# Designing a minibinder against a KIB1-4 beta-propeller

The target, a KIB1-4 beta-propeller domain-containing protein from Brassicaceae: MAMLLSRLRLGKPVFVRSSLLHSNALSNSLLQNPPYHVFTADPSGPRYPDLGKLIIFEANGYDSTHLEKKVPMELVDGKARVTIGSSHGWVATLKDDGIVRLQDDLNLVASDTDPKRIPLPPLVTLPHCQTKVVTNVAMSSSSPEDEDCVVALKFLGPQLSLCRPAQRNSEWTNIRIENPCFYSSPVMFSKKDGTFRILGSGGHLIGSWDLHKHKNKPKIQRLRFKNLPELTKTKRELLHSCCTSQHLVESTTTNETFLVKWYRKDTSNGVVKMKTRAVMVFKLYEEGKAVYTQDIGDLCIFLSKSEPFCVTASSFPGMCPNEVHTLDVDEHALVDLSDSSIISGICTFGSPYYFPPPKIDS

The starting binder, 79 residues long: MTKEERKEFIEYIKKYLREQYKDEINKDKLKISVTKLPNNKLYVVYDFRKLGIKSIEQLVEVMDILDDGFDKWVKKQAQ

Predicted complex (target, then binder):
Amino acid sequence: MAMLLSRLRLGKPVFVRSSLLHSNALSNSLLQNPPYHVFTADPSGPRYPDLGKLIIFEANGYDSTHLEKKVPMELVDGKARVTIGSSHGWVATLKDDGIVRLQDDLNLVASDTDPKRIPLPPLVTLPHCQTKVVTNVAMSSSSPEDEDCVVALKFLGPQLSLCRPAQRNSEWTNIRIENPCFYSSPVMFSKKDGTFRILGSGGHLIGSWDLHKHKNKPKIQRLRFKNLPELTKTKRELLHSCCTSQHLVESTTTNETFLVKWYRKDTSNGVVKMKTRAVMVFKLYEEGKAVYTQDIGDLCIFLSKSEPFCVTASSFPGMCPNEVHTLDVDEHALVDLSDSSIISGICTFGSPYYFPPPKIDS
Amino acid sequence: MTKEERKEFIEYIKKYLREQYKDEINKDKLKISVTKLPNNKLYVVYDFRKLGIKSIEQLVEVMDILDDGFDKWVKKQAQ
């Protein structure tokens, strides 16, 4: 309720500090950049026509932030058809050469002049599978340069592929998913359990895949939902008319795992435009118990085409706790879990990804 | 976007909401922010918290009306 007003009352001092950090290197060493998403890049002129100065929206404010960082335009305009996913601030691309790359171009602390672009091994398509449509990307750690980092590509349909990009002779371990309930769902990495997880469609099952390539059989966990809110007939019908997606999110700081149901409605006349109407959050416990909650404490959850993440709100001046932030093609929204109120920002964004706070090397 | 253009947009959207939504809510308390970005796109933020909306059903109706009003505004500007 007071979230926007709190940002406005304190936003000028906090927002000015945030602006100073982006424009002043000393101030940047004192504060961590908040989560953000990309609107576009402003073209740099005729000398460098393929580059543009990045324009972002930080999660603790509503005004755009114009940065001096130059990024490839192909990653950030409405024609950014080369990106296929994002995790830990890395963007995965697939171009006409058929090579998937992980790129740090859109990471705020990455180099303008020497961005990292890490090619993954050539894709292999299993029989009766396809590898042209990627659902999403997930990573077991924050950098594909870590020798132990495992990168997962989830494809529409039965194929899940894993590789360790930093290891010598890196190859894909290709897994055929047996149960069709996982075919259209995204993958995420559970740091708590050291496994890649996929929710079944409808959110009633969790499949967990071990990192060892010789263990292809997933562990299946059935979910039992508790503390479900009583809904009026009208509210129940409205939610059933929405497109529903389900997302797993882990908080490593609180050692909590959440299942989030994201309800979106098509509001367009002839062009699909999905707008957030509601979220429901369930805290996961042992033995598949999923308990409805309107209180996640000092956390904010971020949902987009990126691998989901959450942050501690008090770490970022002006950020309100107990929120779910959503990003879709034409909308970002902030949902206050305590009262289900929404702030909705409408625009066609150049990138469908929320980015977590940039990792600062130590 | 000029101050006049922004004022015209906000007044149009608020007027459209008052015309299309019959139930009693604090329609004049709808906070609208609009910014013109470098690619000639509009970025519109709606803050529904002060309207006195008490249900998701009301919120959805209001959001649908605002989307329709925005589409009609865009059509008028193309004329």
């Amino acid at each position: 309720m007071a979230m926007l007003l709190s940002r406005l009352r304190l936003g000028k001092p906090v927002f000015v500090r945030s602006s100073l950090l982006h424009s002043n290197a000393l101030s940047n060493s004192l504060l961590q950049n908040p989560p953000y998403h990309v609107f576009t890049a402003d073209p740099s002129g005729p000398r460098y026509p393929d580059l543009g100065k990045l324009i972002i929206f930080e999660a603790n404010g509503y005004d755009s932030t114009h940065l001096e960082k130059k990024v490839p335009m192909e990653l950030v305009d409405g024609k950014a058809r080369v990106t296929i996913g994002s995790s830990h601030g890395w963007v995965a691309t697939l171009k006409d050469d058929g090579i998937v790359r992980l790129q740090d171009d859109l990471n705020l602390v990455a180099s303008d002049t020497d961005p990292k672009r890490i090619p993954l091994p050539p894709l292999v398509t299993l029989p009766h599978c396809q590898t042209k449509v990627v659902t999403n990307v997930a990573m077991s750690s924050s950098s594909p340069e870590d020798e132990d980092c495992v990168v997962a590509l989830k494809f529409l349909g039965p194929q899940l592929s894993l590789c360790r990009p930093a290891q010598r002779n890196s190859e894909w371990t290709n897994i055929r998913i047996e149960n069709p309930c996982f075919y259209s769902s995204p993958v995420m990495f559970s740091k708590k359990d050291g496994t890649f997880r996929i929710l079944g469609s409808g959110g009633h099952l969790i499949g967990s895949w071990d990192l060892h390539k010789h263990k292809n059989k997933p562990k299946i966990q059935r979910l039992r939902f508790k503390n479900l809110p009583e809904l009026t007939k009208t509210k129940r019908e409205l939610l059933h008319s929405c497109c529903t997606s389900q997302h797993l999110v882990e908080s490593t700081t609180t050692n909590e795992t959440f299942l989030v149901k994201w309800y979106r409605k098509d509001t367009s006349n002839g062009v699909v435009k999905m707008k957030t109407r509601a979220v429901m959050v369930f805290k996961l416990y042992e033995e598949g118990k999923a308990v409805y909650t309107q209180d996640i404490g000092d956390l904010c959850i971020f949902l987009s085409k990126s691998e989901p993440f959450c942050v501690t709100a008090s770490s970022f001046p002006g950020m309100c706790p107990n929120e779910v932030h959503t990003l879709d093609v034409d909308e970002h929204a902030l949902v206050d879990l305590s009262d289900s109120s929404i702030i909705s920002g409408i625009c066609t964004f150049g990138s469908p990804y929320y980015f977590p706070p940039p990792k600062i090397d130590s | 976007m000029t101050k006049e253009e922004r004022k015209e947009f906000i007044e149009y959207i608020k007027k459209y909401l008052r015309e299309q939504y019959k139930d009693e809510i604090n329609k004049d308390k709808l906070k609208i922010s609009v910014t013109k970005l470098p690619n000639n796109k509009l970025y519109v933020v709606y803050d529904f918290r002060k309207l006195g909306i008490k249900s998701i059903e009301q919120l959805v109706e209001v959001m649908d009306i605002l989307d329709d009003g925005f589409d009609k505004w865009v059509k008028k500007q193309a004329q």

The binder's second strand pairs with a target strand at Ser344 and Ile346, while its second helix lies against target Lys235, Leu238 and Arg277. Every gain or loss described here, like every structure, is a computational estimate rather than a measurement.

Each variant is compared with the working design, the best one so far. Residues belong to the binder unless marked as the target's.

## The paired strands

K41Q+Y46F outperforms the starting design in silico by a wide margin. Both mutations sit on the second strand. Lys41 only grazes target Phe39, whereas Gln41 rests against target Thr348 and hydrogen-bonds to its backbone. Phe46 sheds the tyrosine hydroxyl but keeps the backbone bond to target Ser344 and the contact with target Ile346, which Phe70 now also reaches. A better anchored strand and more nonpolar packing could each contribute, and the pair becomes the working design.

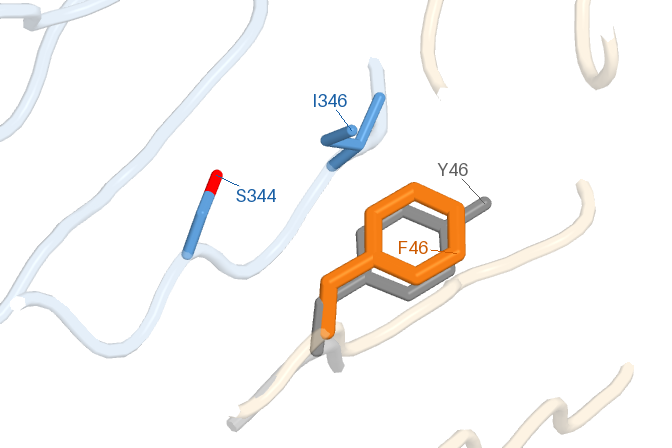
Y46F beside target Ser344 and Ile346, with the old side chain in gray, the new one in orange and target residues in blue. Dashes in these pictures mark polar contacts in a single prediction; a bond that most other predictions lack is treated as absent in the text.

Q41N is predicted to be harmful. Asparagine offers the same amide on a side chain one carbon shorter, and it loses the hydrogen bond to target Thr348, suggesting that reach matters. Elsewhere, Pro38 gains target Thr40, but Met63 loses target Arg277 and Asp64 loses its salt bridge to target Lys265. Gln41 stays.

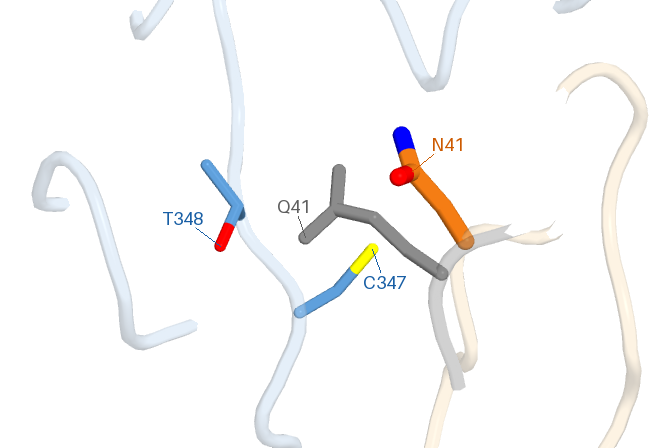
Q41N next to target Cys347 and Thr348.

With T35V+Y43R+R49L, the modelled interaction gets much weaker, and the binder cannot be placed reliably. In the working design, Tyr43 lies against target Phe39, His332, Gly345 and Cys347 and hydrogen-bonds to the histidine. Arg49, in the following loop, meets target Ser341 and Ile343, while Thr35 on the first strand has no regular partner. Losing the well-surrounded aromatic ring is a plausible cause, though it is not isolated. All three mutations are dropped.

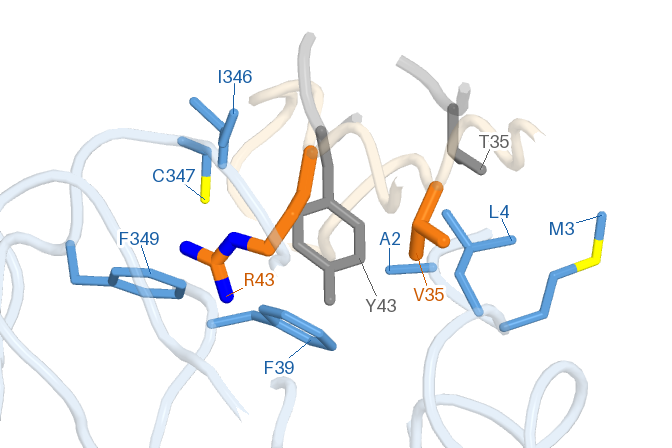
Y43R and T35V overlaid on the working design's pose, with target residues including Phe39, Ile346 and Cys347.

K36L+V45D+D47N underperforms badly in silico, again leaving the binding position uncertain. Lys36 on the first strand makes no lasting contact, but Val45 and Asp47 on the second touch target Leu8 and Ile343, respectively. Aspartate at 45 would put a charge beside a leucine and is a poor strand former, which may explain part of the loss. The variant is set aside.

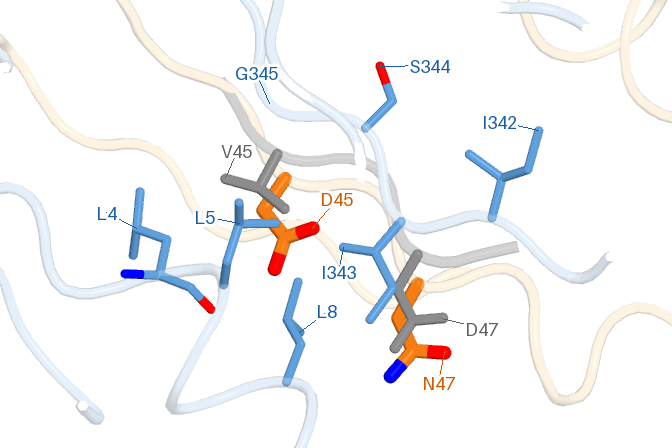
V45D and D47N overlaid on the working design's pose, near target Leu8, Ile343 and their neighbours.

## The second helix and its surroundings

T35F+M63W is expected to be a far weaker binder and is not kept. Met63 on the second helix fits against target Arg277 and Ile342, where a rigid tryptophan may be too bulky. No dependable complex emerges to check this, and the change at 35, a position without steady target contact, could also matter.

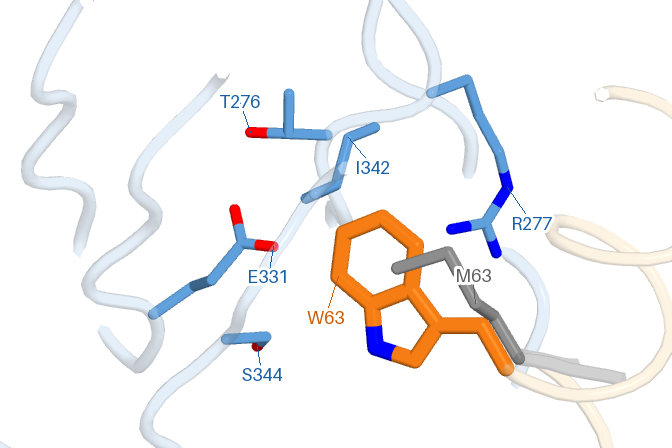
M63W among target Thr276, Arg277, Glu331, Ile342 and Ser344.

I56F makes the modelled interaction stronger. Ile56 on the second helix contacts only target Lys235, while phenylalanine also reaches target Leu238, Leu239, Arg277 and Ala278. The larger ring seems to fill a hydrophobic patch formed by the leucines, the alanine and the carbon stems of the basic residues. Phe56 joins the working design.

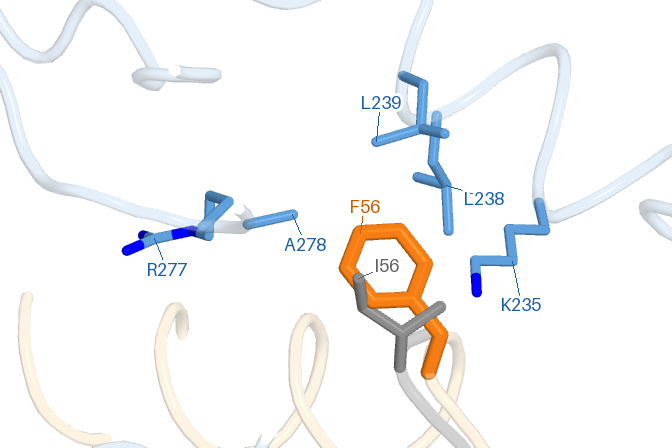
I56F with target Lys235, Leu238, Leu239, Arg277 and Ala278.

F46Y+F56A is predicted to be very harmful. Tyr46 makes the same contacts as Phe46, but Ala56 merely brushes target Lys235 and Leu238. The emptied patch is the more visible explanation, although the restored hydroxyl at 46 may carry its own cost. Both phenylalanines stay.

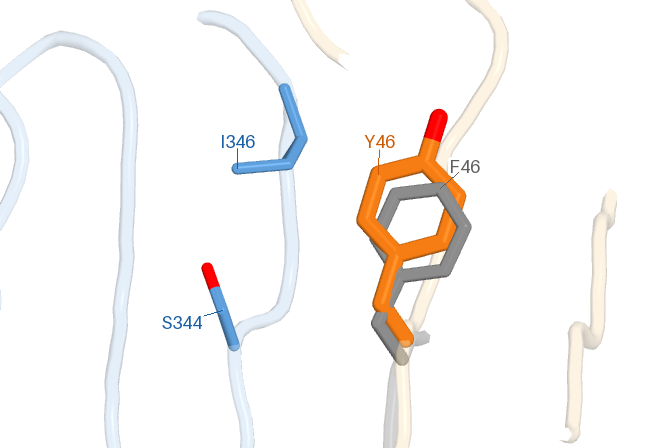
F46Y alongside target Ser344 and Ile346.

K7E+M63Q+F70Y outperforms the working design in silico. Gln63 trades methionine's packing for hydrogen bonds to target Arg277 and the backbone of target Thr276, so an amide appears to suit this spot. Position 7, on the first helix, has no steady contact before or after. Tyr70 gives up Phe70's faint contact with target Val271 and Ile346, and Asp67 loses a salt bridge to target Arg277. The credit cannot be divided, and all three mutations carry forward.

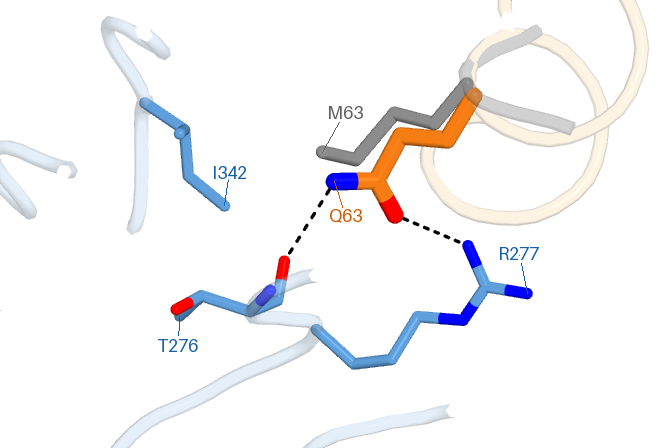
M63Q beside target Thr276, Arg277 and Ile342.

D23G+D71Q is expected to be a stronger binder. On the second helix, position 71 exchanges a salt bridge with target Lys273 for a hydrogen bond to the backbone of Asn269 in a target loop. A neutral amide may be cheaper to remove from water than a charge. Position 23 stays off the interface, though glycine could ease its loop's geometry. Both mutations are adopted.

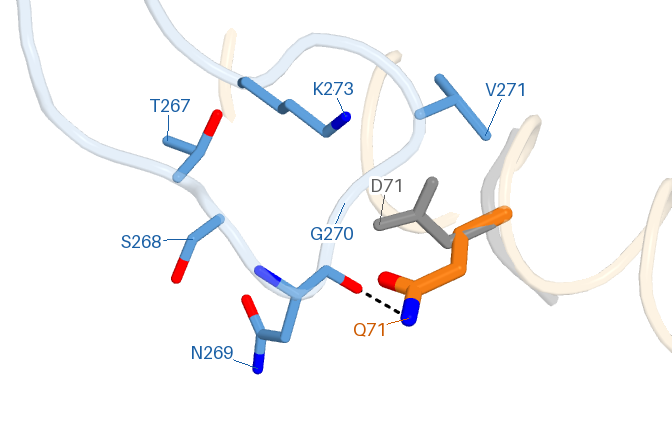
D71Q near target Thr267 through Val271 and Lys273.

## The strand's end and the neighbouring helix

For D47R+E57S+D64E, the modelled interaction gets far weaker, with no trustworthy placement of the binder. In the working design, Asp47 touches target Ile343, Glu57 hydrogen-bonds to target Thr232 and the backbone of target Lys235, and Asp64 forms a salt bridge with target Arg277. The reversed charge at 47 or the altered reach at 57 and 64 could be responsible. None is retained.

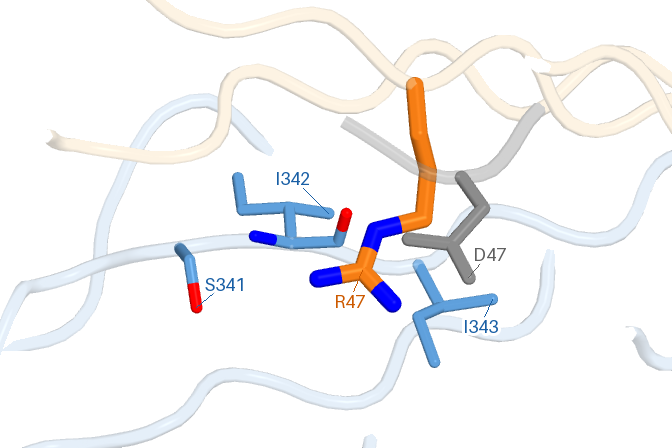
D47R overlaid on the working design's pose, by target Ser341, Ile342 and Ile343.

D47F+R49W heavily underperforms in silico and is discarded. Both original residues lie against target Ile343, which might seem to invite hydrophobic replacements. The large rings may instead crowd the strand's end, but the modelled complex is too uncertain to tell.

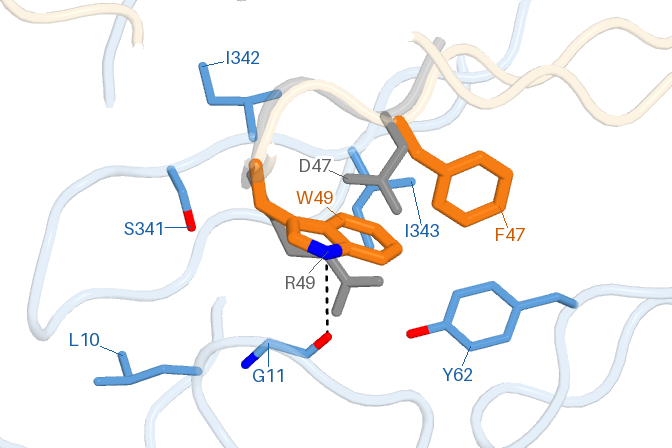
R49W and D47F with target residues including Leu10, Tyr62 and Ile343.

D47E+D64E is predicted to be strongly harmful, despite preserving both charges. Glu47 still meets target Ile343, but Glu64 only skims target Arg277, losing the salt bridge. Gln71 also loses its bond to target Asn269, while Gln41 gains one to target Thr348. The salt bridge may depend on aspartate's shorter length, though an effect at 47 remains possible. Both aspartates stay.

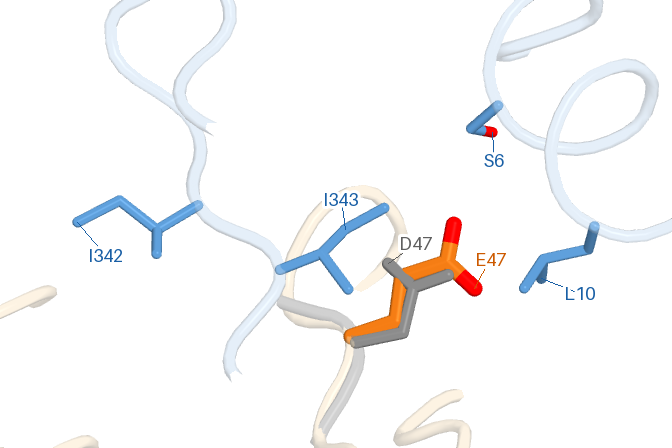
D47E near target Ser6, Leu10, Ile342 and Ile343.

N39S+D47Y is expected to be a much weaker binder. Loop position 39 loses a marginal contact with target Thr40. Tyr47 keeps the contact with target Ile343, but Arg49 leaves target Ser341 and Ile343 for a salt bridge with target Asp336. Tyr43 also loses its packing against target His332, while Val45 gains target Gly345. This rearrangement may cost more than it returns, and the working design stands.

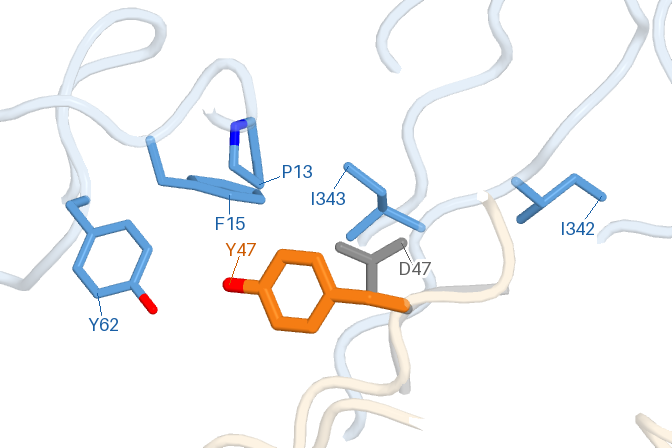
D47Y among target Pro13, Phe15, Tyr62, Ile342 and Ile343.

With K31R+R49Q+V60A, the modelled interaction weakens sharply. Arg31 on the first strand gains only a glancing contact with target Arg7, and Gln49 replaces arginine's packing with light touches. Ala60 contacts target Arg277, including through a backbone hydrogen bond, but loses target Leu238, and Phe56 loses target Ala278. Thinner packing in both loop and helix is a reasonable explanation. The variant is dropped.

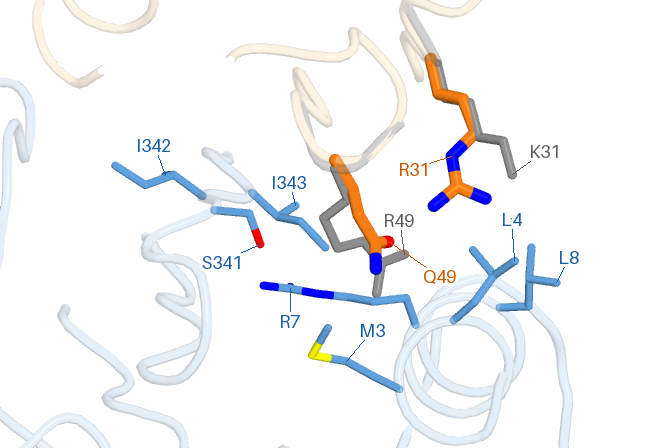
R49Q and K31R with target residues including Met3, Arg7, Ser341 and Ile343.

## The whole interface

The best design carries K7E+D23G+K41Q+Y46F+I56F+M63Q+F70Y+D71Q. It far outperforms the start in silico, and its interface is predicted with confidence.

Its sequence: MTKEEREEFIEYIKKYLREQYKGEINKDKLKISVTKLPNNQLYVVFDFRKLGIKSFEQLVEVQDILDDGYQKWVKKQAQ

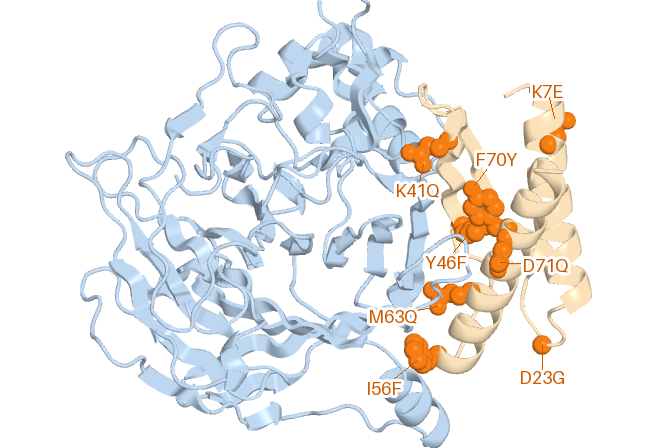
The final complex, with the target in pale blue, the binder in pale orange and side chains that differ from the start as orange spheres.

The predictions favor a binder strand and adjoining loop paired with target Ile342, Ser344 and Ile346. Along that stretch they favor a glutamine at 41 long enough to reach target Thr348, and aromatic rings at 43 and 46, with Val45, Asp47 and Arg49 retained.

On the helix, they favor a large hydrophobic ring at 56 against target Leu238 and Leu239, supported by Val60. Polar partners complete the site: Glu57 for target Thr232, Gln63 and Asp64 for target Arg277, and Gln71 for target Asn269.

Only the preferences at 41 and 56 rest on single mutations. The combined variants suggest avoiding charges at 43 and 45, bulky rings at 47, 49 and 63, alanine at 56 and 60, and longer acids at 47 and 64.